# Designing an antibody Fv against the KH domain of ribosomal protein uS3

The binder covers a surface of helices and loops on the KH type-2 domain of small ribosomal subunit protein uS3 from Thermotoga maritima, where basic side chains stand beside a hydrophobic patch.

Target sequence: IRKIIKNKYYHAGISEIYVERPDAERINITVKTARPGIIIGRKGSEITSLREELERKFNRRVVINIEEIK

Starting Fv: VH: QVQLVESGGGVVRPGRSLRLSCAASGFTFSSYHMNWVRQAPGKGLEWVAYINYPGNKKYYRDSVKGRFTISRDDSKNTLYLQMNSLRTEDTAVYYCARLPDFPGGDPDSEDNDEVWGLGTTVTVSS VL: DIVMTQSPLSLSVTPGEPASISCRSSQSHREKYNFSFLDWYLQKPGHSPQLLIYLISDRASGVPDRFSGSGSGTEYTLKISRVEAEDVGVYYCMQEHDGKDTFGQGTKLEIK

Structure prediction before any mutation:
């Protein structure tokens, strides 16, 4: 998971990625970044695509939270 | 060379329909989100509609919702705007635009540039 | 729906001098991510609009570094450190809320 996000969004200035599995069906991801708009995209297009890709790859319900660092 | 060419504009009476086309070349059209933006004579820019890749999400400004339909045909590299029940306030130059997908890849790549067509003129008058 | 308000609506600048354009949004922010998007466009006379600044402060490809954007919350600023003749045109701010884009009214920049 961390490698996929870092490789895709290396220009976003990612400092940390927290991955949490509250149960067997879900993955919660928190991405701390200097440039959150790069990961979110216009109208949420990038983050929606990322969430769907991860859900397909890991067959789990994925929630992604983006936190700005400055 | 990345290019967008709009067509289908014209002069019509209120209540009529027009279909605008935006022909894309020089890039992988099926990988990009697209906008329609209009500009009335002597006025500012006004966003009209958006369609995502692959075309399952569409957004409209409230004043055109229910009257206009954005669509795409990726096999023909063409974006469409079906404009029904036209009104005089729809008179404008209509631009299509290729939106960058911030930043799906290298932000310095020309593939992430926002590209606009030259526009097509729609005049709705009695 | 949001309203984007630009100030001034018209600006006349001596070449080589700075210019500043303000943009105010009637609503702040996306609630979930606690930040906002703000873009700046330039439409030169007789041309289609072009993206100048995106994500508040990032320059689009090929845009000179004399252009800079800043701001947060509901207030944003585009600055041109030294205006050149090629900078003539109408500048628009634009922000997306809930899938809908809204442009400001435009600011016309002219050379004295």
């Amino acid at each position: 998971i961390r490698k996929i996000i870092k490789n895709k969004y290396y220009h976003a200035g990612i400092s940390e990625i927290y991955v949490e599995r509250p149960d067997a069906e879900r993955i919660n991801i928190t991405v701390k970044t200097a440039r959150p708009g790069i990961i979110i995209g216009r109208k949420g297009s990038e983050i929606t695509s990322l969430r769907e890709e991860l859900e397909r790859k890991f067959n789990r319900r994925v929630v992604i939270n983006i936190e700005e660092i400055k | 060379q990345v290019q967008l060419v709009e067509s289908g504009g014209g002069v019509v009476r209120p209540g009529r329909s027009l279909r605008l086309s935006c022909a894309a070349s020089g890039f992988t059209f099926s990988s990009y989100h697209m906008n329609w933006v209009r500009q009335a004579p002597g006025k500012g820019l006004e966003w009209v509609a958006y369609i995502n890749y692959p075309g399952n999400k569409k957004y409209y400004r409230d004043s055109v919702k229910g009257r206009f339909t954005i669509s795409r045909d990726d096999s023909k590299n063409t974006l469409y705007l079906q404009m029904n029940s036209l009104r005089t306030e729809d008179t404008a130059v209509y631009y299509c635009a290729r939106l960058p997908d911030f930043p799906g890849g290298d932000p310095d790549s020309e593939d992430n540039d926002e590209v606009w067509g030259l526009g097509t003129t729609v005049t709705v008058s009695s | 729906d949001i309203v984007m308000t630009q100030s001034p609506l018209s600006l006349s600048v001596t070449p080589g001098e700075p210019a500043s354009i303000s943009c105010r949004s009637s609503q702040s922010h996306r609630e979930k991510y606690n930040f906002s998007f703000l873009d700046w466009y330039l439409q030169k006379p007789g041309h289609s609009p072009q993206l100048l600044i995106y994500l508040i402060s990032d320059r689009a490809s090929g845009v000179p570094d004399r252009f800079s954007g800043s701001g947060s919350g509901t207030e944003y600023t585009l600055k041109i450190s030294r205006v050149e003749a090629e900078d003539v045109g109408v500048y628009y701010c634009m922000q997306e809320h809930d899938g809908k884009d809204t442009f400001g009214q435009g600011t016309k920049l002219e050379i004295k």

Binder residues are marked HC (heavy chain) or LC (light chain), and all others belong to the target. Numbering is sequential along each chain. All structures here are computed, so every effect on binding is a prediction rather than a measurement.

In the starting model, LC Tyr33, LC Phe35 and LC Phe37 gather around target Ile40. Acidic binder residues form salt bridges with Arg35, Arg42 and Lys43, while CDR-H3 reaches Tyr9 and His11. Each candidate is built on and compared with the reference, meaning the best design so far.

1. The predicted effect of HC Leu99 to Lys, HC Pro103 to Ser and LC Asp101 to Ala is a reduction in binding. In the reference, HC Leu99 grazes Arg42, HC Pro103 rests on Tyr9 and LC Asp101 pairs with Lys43. The candidate cannot be placed reliably, but removing a salt bridge and adding positive charge near Arg42 are both plausible costs.

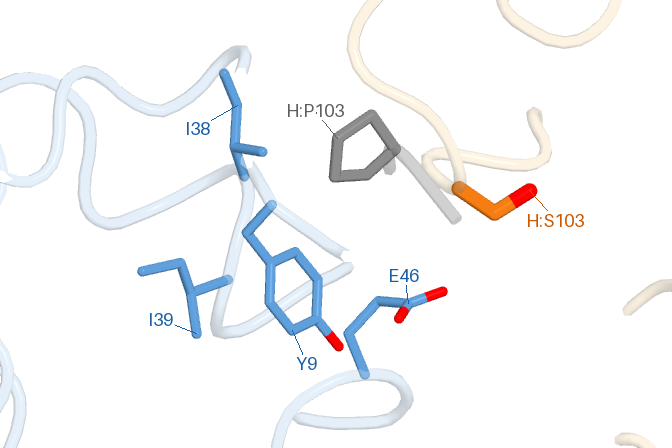
HC Pro103 to Ser is overlaid on the earlier pose near target Tyr9, Ile38 and Glu46, with the old side chain gray, the new one orange and target residues blue. Dashes in these pictures mark polar contacts in a single prediction; the discussion ignores those that don't recur across predictions.

2. Summary for HC Pro100 to Lys: a predicted improvement. The CDR-H3 proline has no lasting target contact, whereas the lysine hydrogen-bonds to Arg42 through its backbone. HC Asp101 also gains packing on Arg42 and a hydrogen bond to its backbone, and HC Phe102 settles on Gly37, although HC Glu114 and LC Tyr41 release Arg42. The benefit may owe more to freeing the backbone from proline's ring than to the new charge. This candidate becomes the reference.

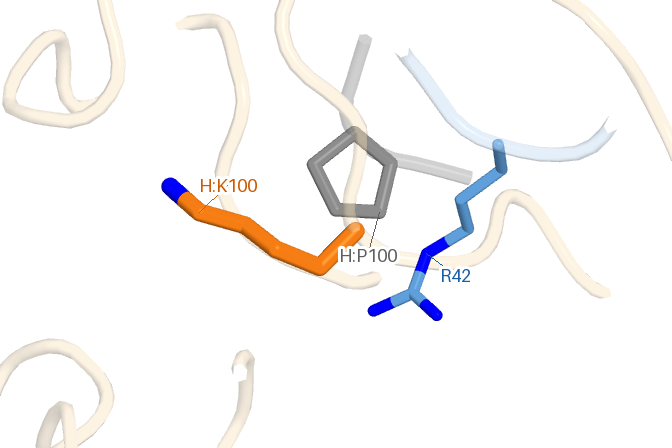
HC Pro100 to Lys is shown beside target Arg42, with the old binder overlaid on the new pose.

3. Binding under HC Gly105 to Pro is predicted to be impaired. The glycine lightly brushes Lys8, Tyr9, His11, Ile38 and Glu46, while the proline holds no stable contact. New contacts form elsewhere in CDR-H3, but HC His33 loses Ser45 and HC Asp101 loses its bond to the Arg42 backbone. Proline probably forces a less suitable loop shape.

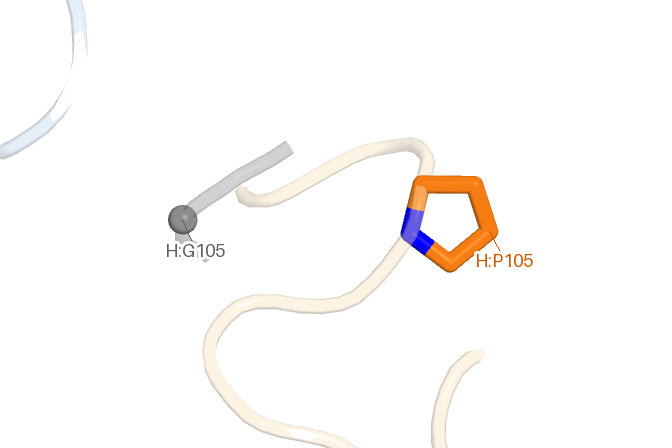
HC Gly105 to Pro is shown on the new pose, with no target residue near enough to draw.

4. Together, HC Phe102 to Tyr, HC Gly104 to His and LC Asp101 to Trp greatly reduce predicted affinity. The original residues supply, respectively, packing on Gly37 and Ile38, a backbone hydrogen bond to Glu46 and the salt bridge to Lys43. No dependable pose emerges. Every replacement is larger, so crowding may compound the lost charge pair.

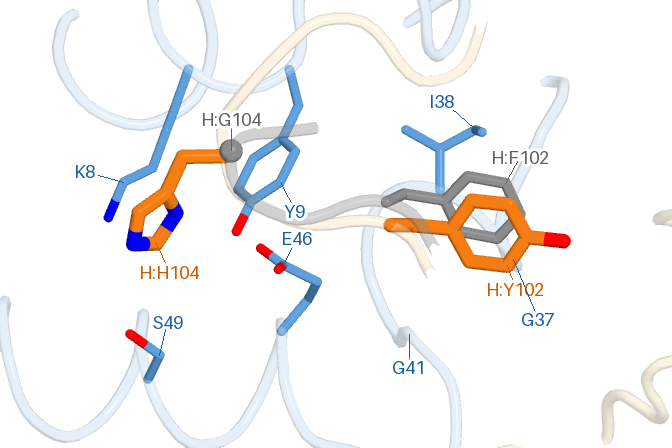
HC Phe102 to Tyr and HC Gly104 to His are shown near target Lys8, Gly37, Ile38 and Glu46.

5. The effect of LC Tyr33 to Phe, LC Phe35 to Ile and LC Tyr54 to Lys, judged against the reference, is a large reduction in predicted binding. In CDR-L1, LC Tyr33 covers Ile40 and Ile47, and LC Phe35 covers Pro36, Gly37 and Ile40. Framework LC Tyr54 skims Arg42. The candidate's placement is uncertain, but a branched side chain may fit this patch less well than a flat ring, and lysine may repel Arg42.

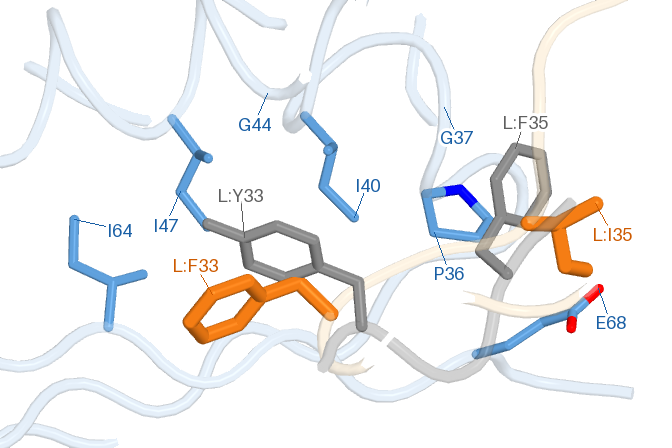
LC Tyr33 to Phe and LC Phe35 to Ile are shown near target Pro36, Gly37, Ile40 and Ile47.

6. Summary for HC Asp113 to Ser: a neutral change in computed binding. Neither residue engages the target consistently, which suggests that this CDR-H3 carboxylate is dispensable. The reference keeps aspartate.

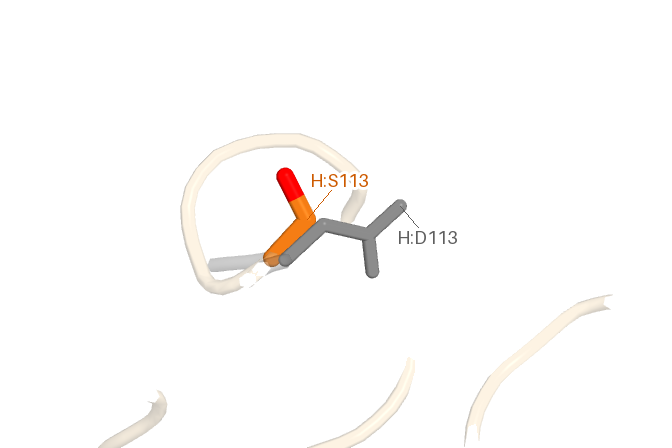
HC Asp113 to Ser is shown with no target residue in range.

7. Modelled binding under HC Asp101 to Pro is severely impaired. The aspartate lies against Arg42 and hydrogen-bonds to its backbone and to Ser45, whereas proline only grazes Glu46. HC Phe102 also leaves Gly37 and Ile38, and HC His33 loses its bond to Ser45. Proline has neither a polar side chain nor a backbone NH, and it probably displaces its neighbours as well.

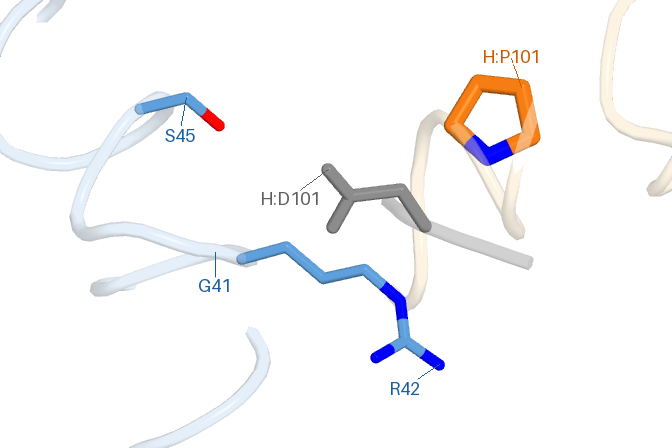
HC Asp101 to Pro is shown with target Gly41, Arg42 and Ser45.

8. The combination of HC Lys100 to Ile, HC Phe102 to Tyr and HC Asn112 to Asp reduces predicted affinity. Isoleucine keeps the backbone bond to Arg42, so that bond does not require lysine, and HC position 112 stays disengaged. The ring at HC 102 moves from Gly37 and Ile38 to Gly41 and Arg42. HC Glu114 regains Arg42, but HC Asp101 loses it and HC Gly104 loses Glu46. This rearrangement may be the cost, though no single mutation can be blamed.

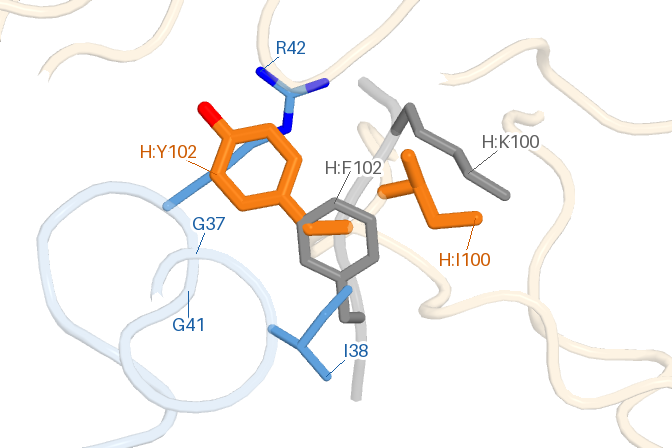
HC Phe102 to Tyr and HC Lys100 to Ile are shown with target Gly37, Ile38, Gly41 and Arg42.

9. The expected effect of HC Tyr50 to Met, HC Tyr59 to Glu and LC Phe37 to Ile is a large reduction in binding. In the reference, both CDR-H2 tyrosines lie against Lys43, and LC Phe37 spans Gly37, Gly41 and Arg42. The candidate yields no trustworthy pose. Aromatic faces suit exposed glycine backbone and long basic side chains, so losing these rings together is a likely cause.

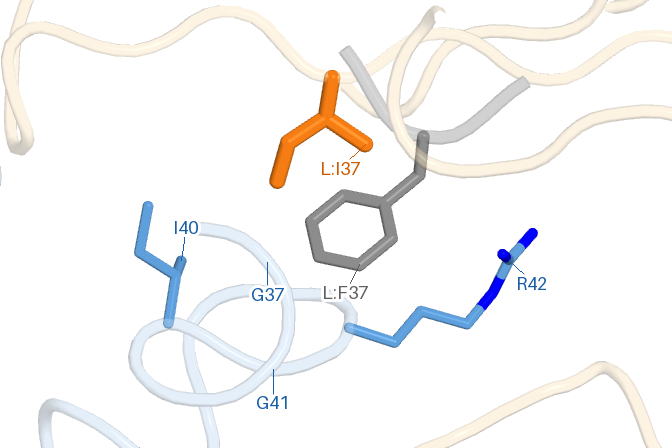
LC Phe37 to Ile is shown with target Gly37, Ile40, Gly41 and Arg42.

10. Summary for HC His33 to Gln, HC Tyr53 to Arg and HC Pro103 to Arg: an improvement in predicted binding. In CDR-H1, glutamine keeps histidine's hydrogen bond to Ser45 and adds one to the Arg42 backbone. In CDR-H2, HC Arg53 forms a salt bridge with Glu46, where tyrosine had no regular partner. HC position 103 only skims Glu46 before and after. HC Asp101 gives up Arg42 and sits near the like-charged Glu46, and HC Phe102 leaves Gly37. The new polar contacts plausibly outweigh these losses, though their contributions cannot be separated. All three mutations enter the reference.

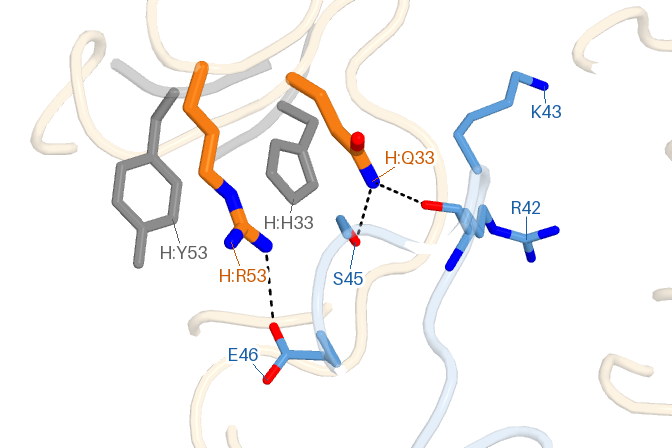
HC His33 to Gln and HC Tyr53 to Arg are shown with target Arg42, Lys43, Ser45 and Glu46.

11. Binding under HC Asp113 to Arg is computed to be impaired. Neither residue holds the target directly. However, Arg42 loses its bond to HC Lys100 and pairs with LC Glu96 and LC Asp101, while HC Asp106 and HC Pro107 lose their packing on His11 and Ile38, respectively. Since serine is tolerated here, arginine's bulk or positive charge probably disturbs the interface indirectly.

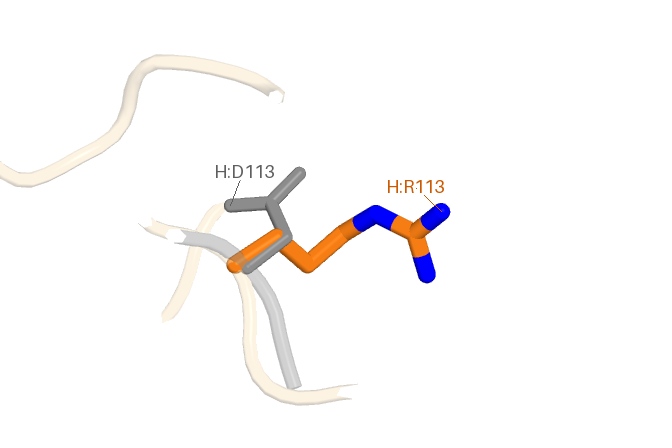
HC Asp113 to Arg is shown with no target residue close by.

12. Together, HC Arg53 to Glu, HC Gly104 to Ile and LC Tyr54 to Asn sharply reduce predicted affinity. The charge reversal removes the salt bridge to Glu46, and isoleucine loses glycine's light contact with Lys8 and Glu46. LC position 54 still brushes Arg42. The binder shifts, gaining contacts at Gly37 and Arg35 but losing the bond from LC Glu96 to the Lys43 backbone. The result fits a useful role for HC Arg53 without isolating it.

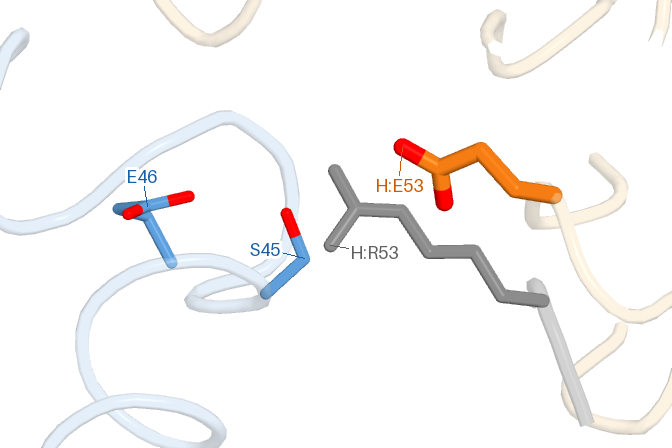
HC Arg53 to Glu is shown with target Ser45 and Glu46.

13. The effect of HC Phe102 to Asn, HC Pro107 to Ile and LC Met94 to Asp on modelled binding is a large reduction. Asparagine stays against Ile38 and bonds to its backbone, but trades packing on Arg42 for Glu46. Isoleucine keeps proline's contact with Ile38 but not His11, where HC Asp106 also loses its packing. LC position 94 remains marginal to Arg42. Poorer coverage of His11 and Arg42 may matter, as may a new charge in a formerly hydrophobic position.

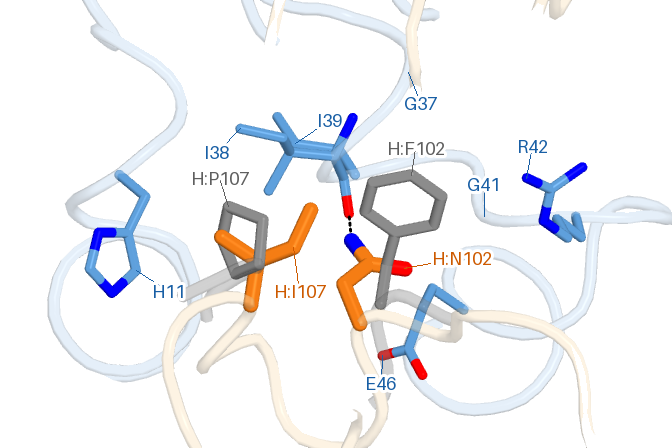
HC Phe102 to Asn and HC Pro107 to Ile are shown near target His11, Ile38, Arg42 and Glu46.

14. Summary for HC Tyr59 to Arg: a neutral change in predicted binding. In this reference the tyrosine only grazes Lys43, and arginine finds no lasting partner. LC Gly99 loses its backbone bond to Lys43 without evident cost. HC position 59 appears peripheral here, and the reference keeps tyrosine.

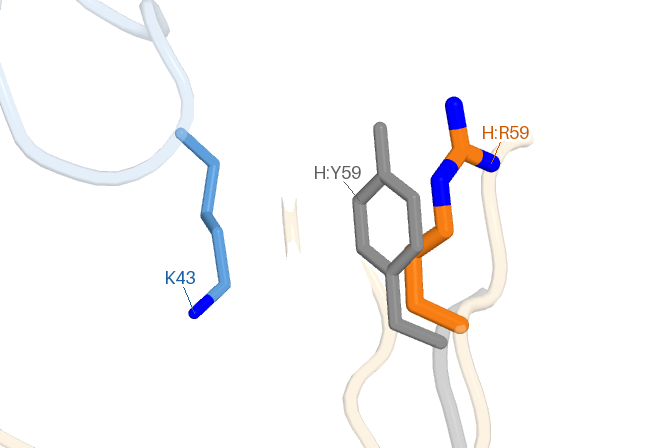
HC Tyr59 to Arg is shown with target Lys43.

15. Binding under HC Tyr50 to Trp is expected to be preserved. Both rings rest against Lys43, suggesting that an aromatic face matters more here than the tyrosine hydroxyl. The mutation is not carried forward.

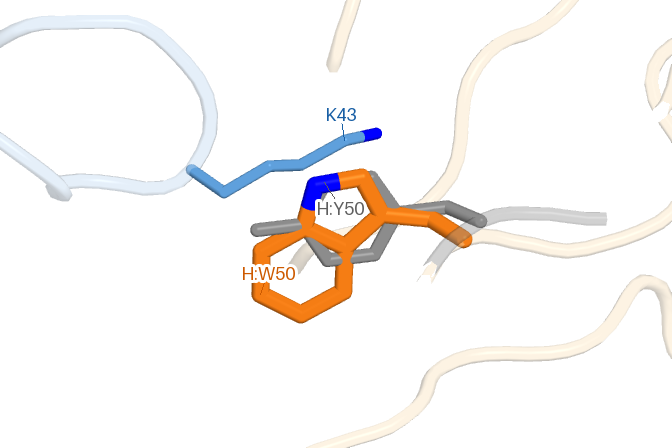
HC Tyr50 to Trp is shown beside target Lys43.

16. The HC Asp106 to Pro mutation reduces predicted affinity. Aspartate both hydrogen-bonds to His11 and lies against it, while proline scarcely reaches it. HC Asp101 recovers its bond to the Arg42 backbone, but this apparently does not offset the loss of a polar partner for the histidine.

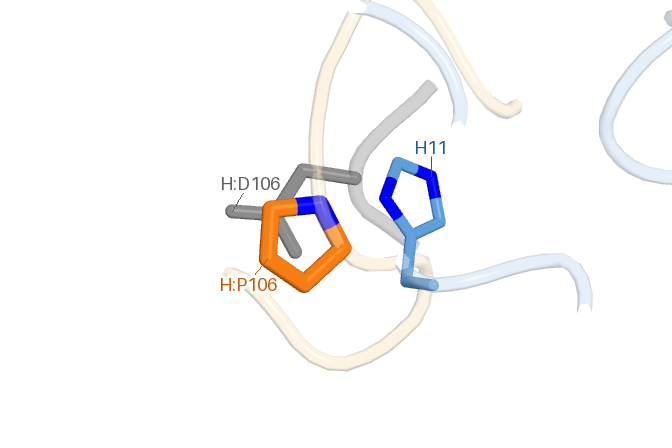
HC Asp106 to Pro is shown with target His11.

17. The predicted effect of HC Leu99 to Thr, HC Asp101 to Thr and HC Phe102 to Tyr is a large reduction in binding. HC Thr99 meets Arg42 more closely than leucine does, and HC Thr101 removes the like charge near Glu46. HC Tyr102 keeps Ile38 but exchanges Arg42 for Gly41 and Glu46. Although further contacts form, HC Arg53 loses its salt bridge to Glu46, HC Gln33 its bond to Ser45 and HC Lys100 its bond to Arg42. Disrupting that network probably costs more than relieving the repulsion gains.

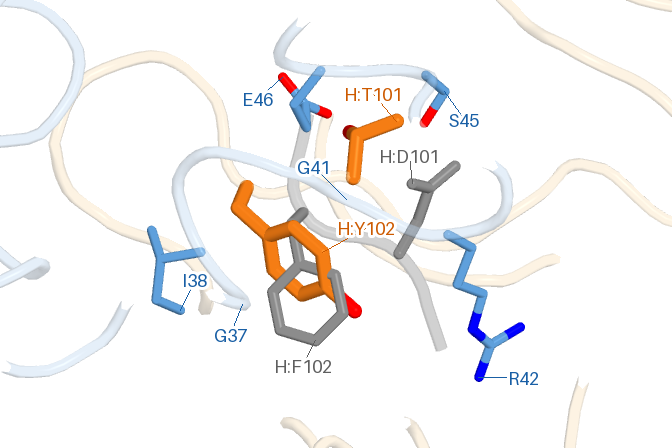
HC Phe102 to Tyr and HC Asp101 to Thr are shown near target Ile38, Gly41, Arg42 and Glu46.

The best design overall is candidate 10, which carries HC His33 to Gln, HC Tyr53 to Arg, HC Pro100 to Lys and HC Pro103 to Arg. Its predicted binding is far better than that of the starting Fv, with moderate confidence in the modelled interface.

Final Fv: VH: QVQLVESGGGVVRPGRSLRLSCAASGFTFSSYQMNWVRQAPGKGLEWVAYINRPGNKKYYRDSVKGRFTISRDDSKNTLYLQMNSLRTEDTAVYYCARLKDFRGGDPDSEDNDEVWGLGTTVTVSS VL: DIVMTQSPLSLSVTPGEPASISCRSSQSHREKYNFSFLDWYLQKPGHSPQLLIYLISDRASGVPDRFSGSGSGTEYTLKISRVEAEDVGVYYCMQEHDGKDTFGQGTKLEIK

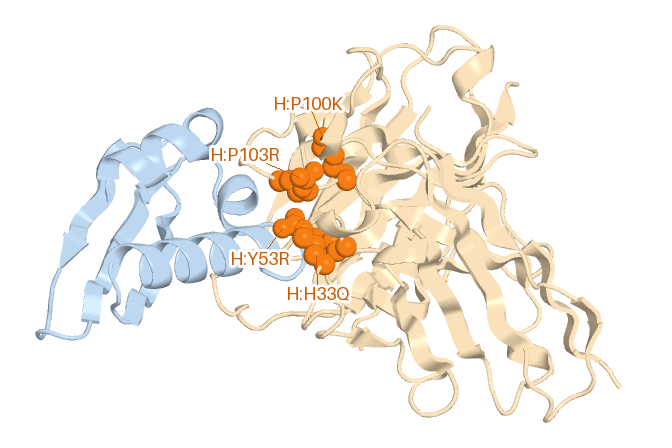
The whole final complex is shown with the target pale blue, the binder pale orange and the side chains that differ from the start as orange spheres.

The predictions favor a binder that surrounds the target's basic residues with acids and aromatic rings. LC Asp58, LC Asp39 and LC Asp101 pair with Arg35, Arg42 and Lys43, respectively, and either tyrosine or tryptophan at HC 50 lies against Lys43. Rings at LC 33, 35 and 37 cover the patch around Gly37 and Ile40.

On the heavy chain, they favor a residue other than proline at HC 100, with its backbone bonded to Arg42, and a polar partner for His11 at HC 106. Glutamine at HC 33 and arginine at HC 53 suit Ser45 and Glu46, and HC Phe102 and HC Pro107 cover Ile38, though these positions, like those on the light chain, are only ever mutated in combination. The predictions argue against proline at HC 101, 105 or 106 and arginine at HC 113. They also disfavor every tested combination that replaces HC Phe102, removes LC Asp101 or takes a ring out of CDR-L1.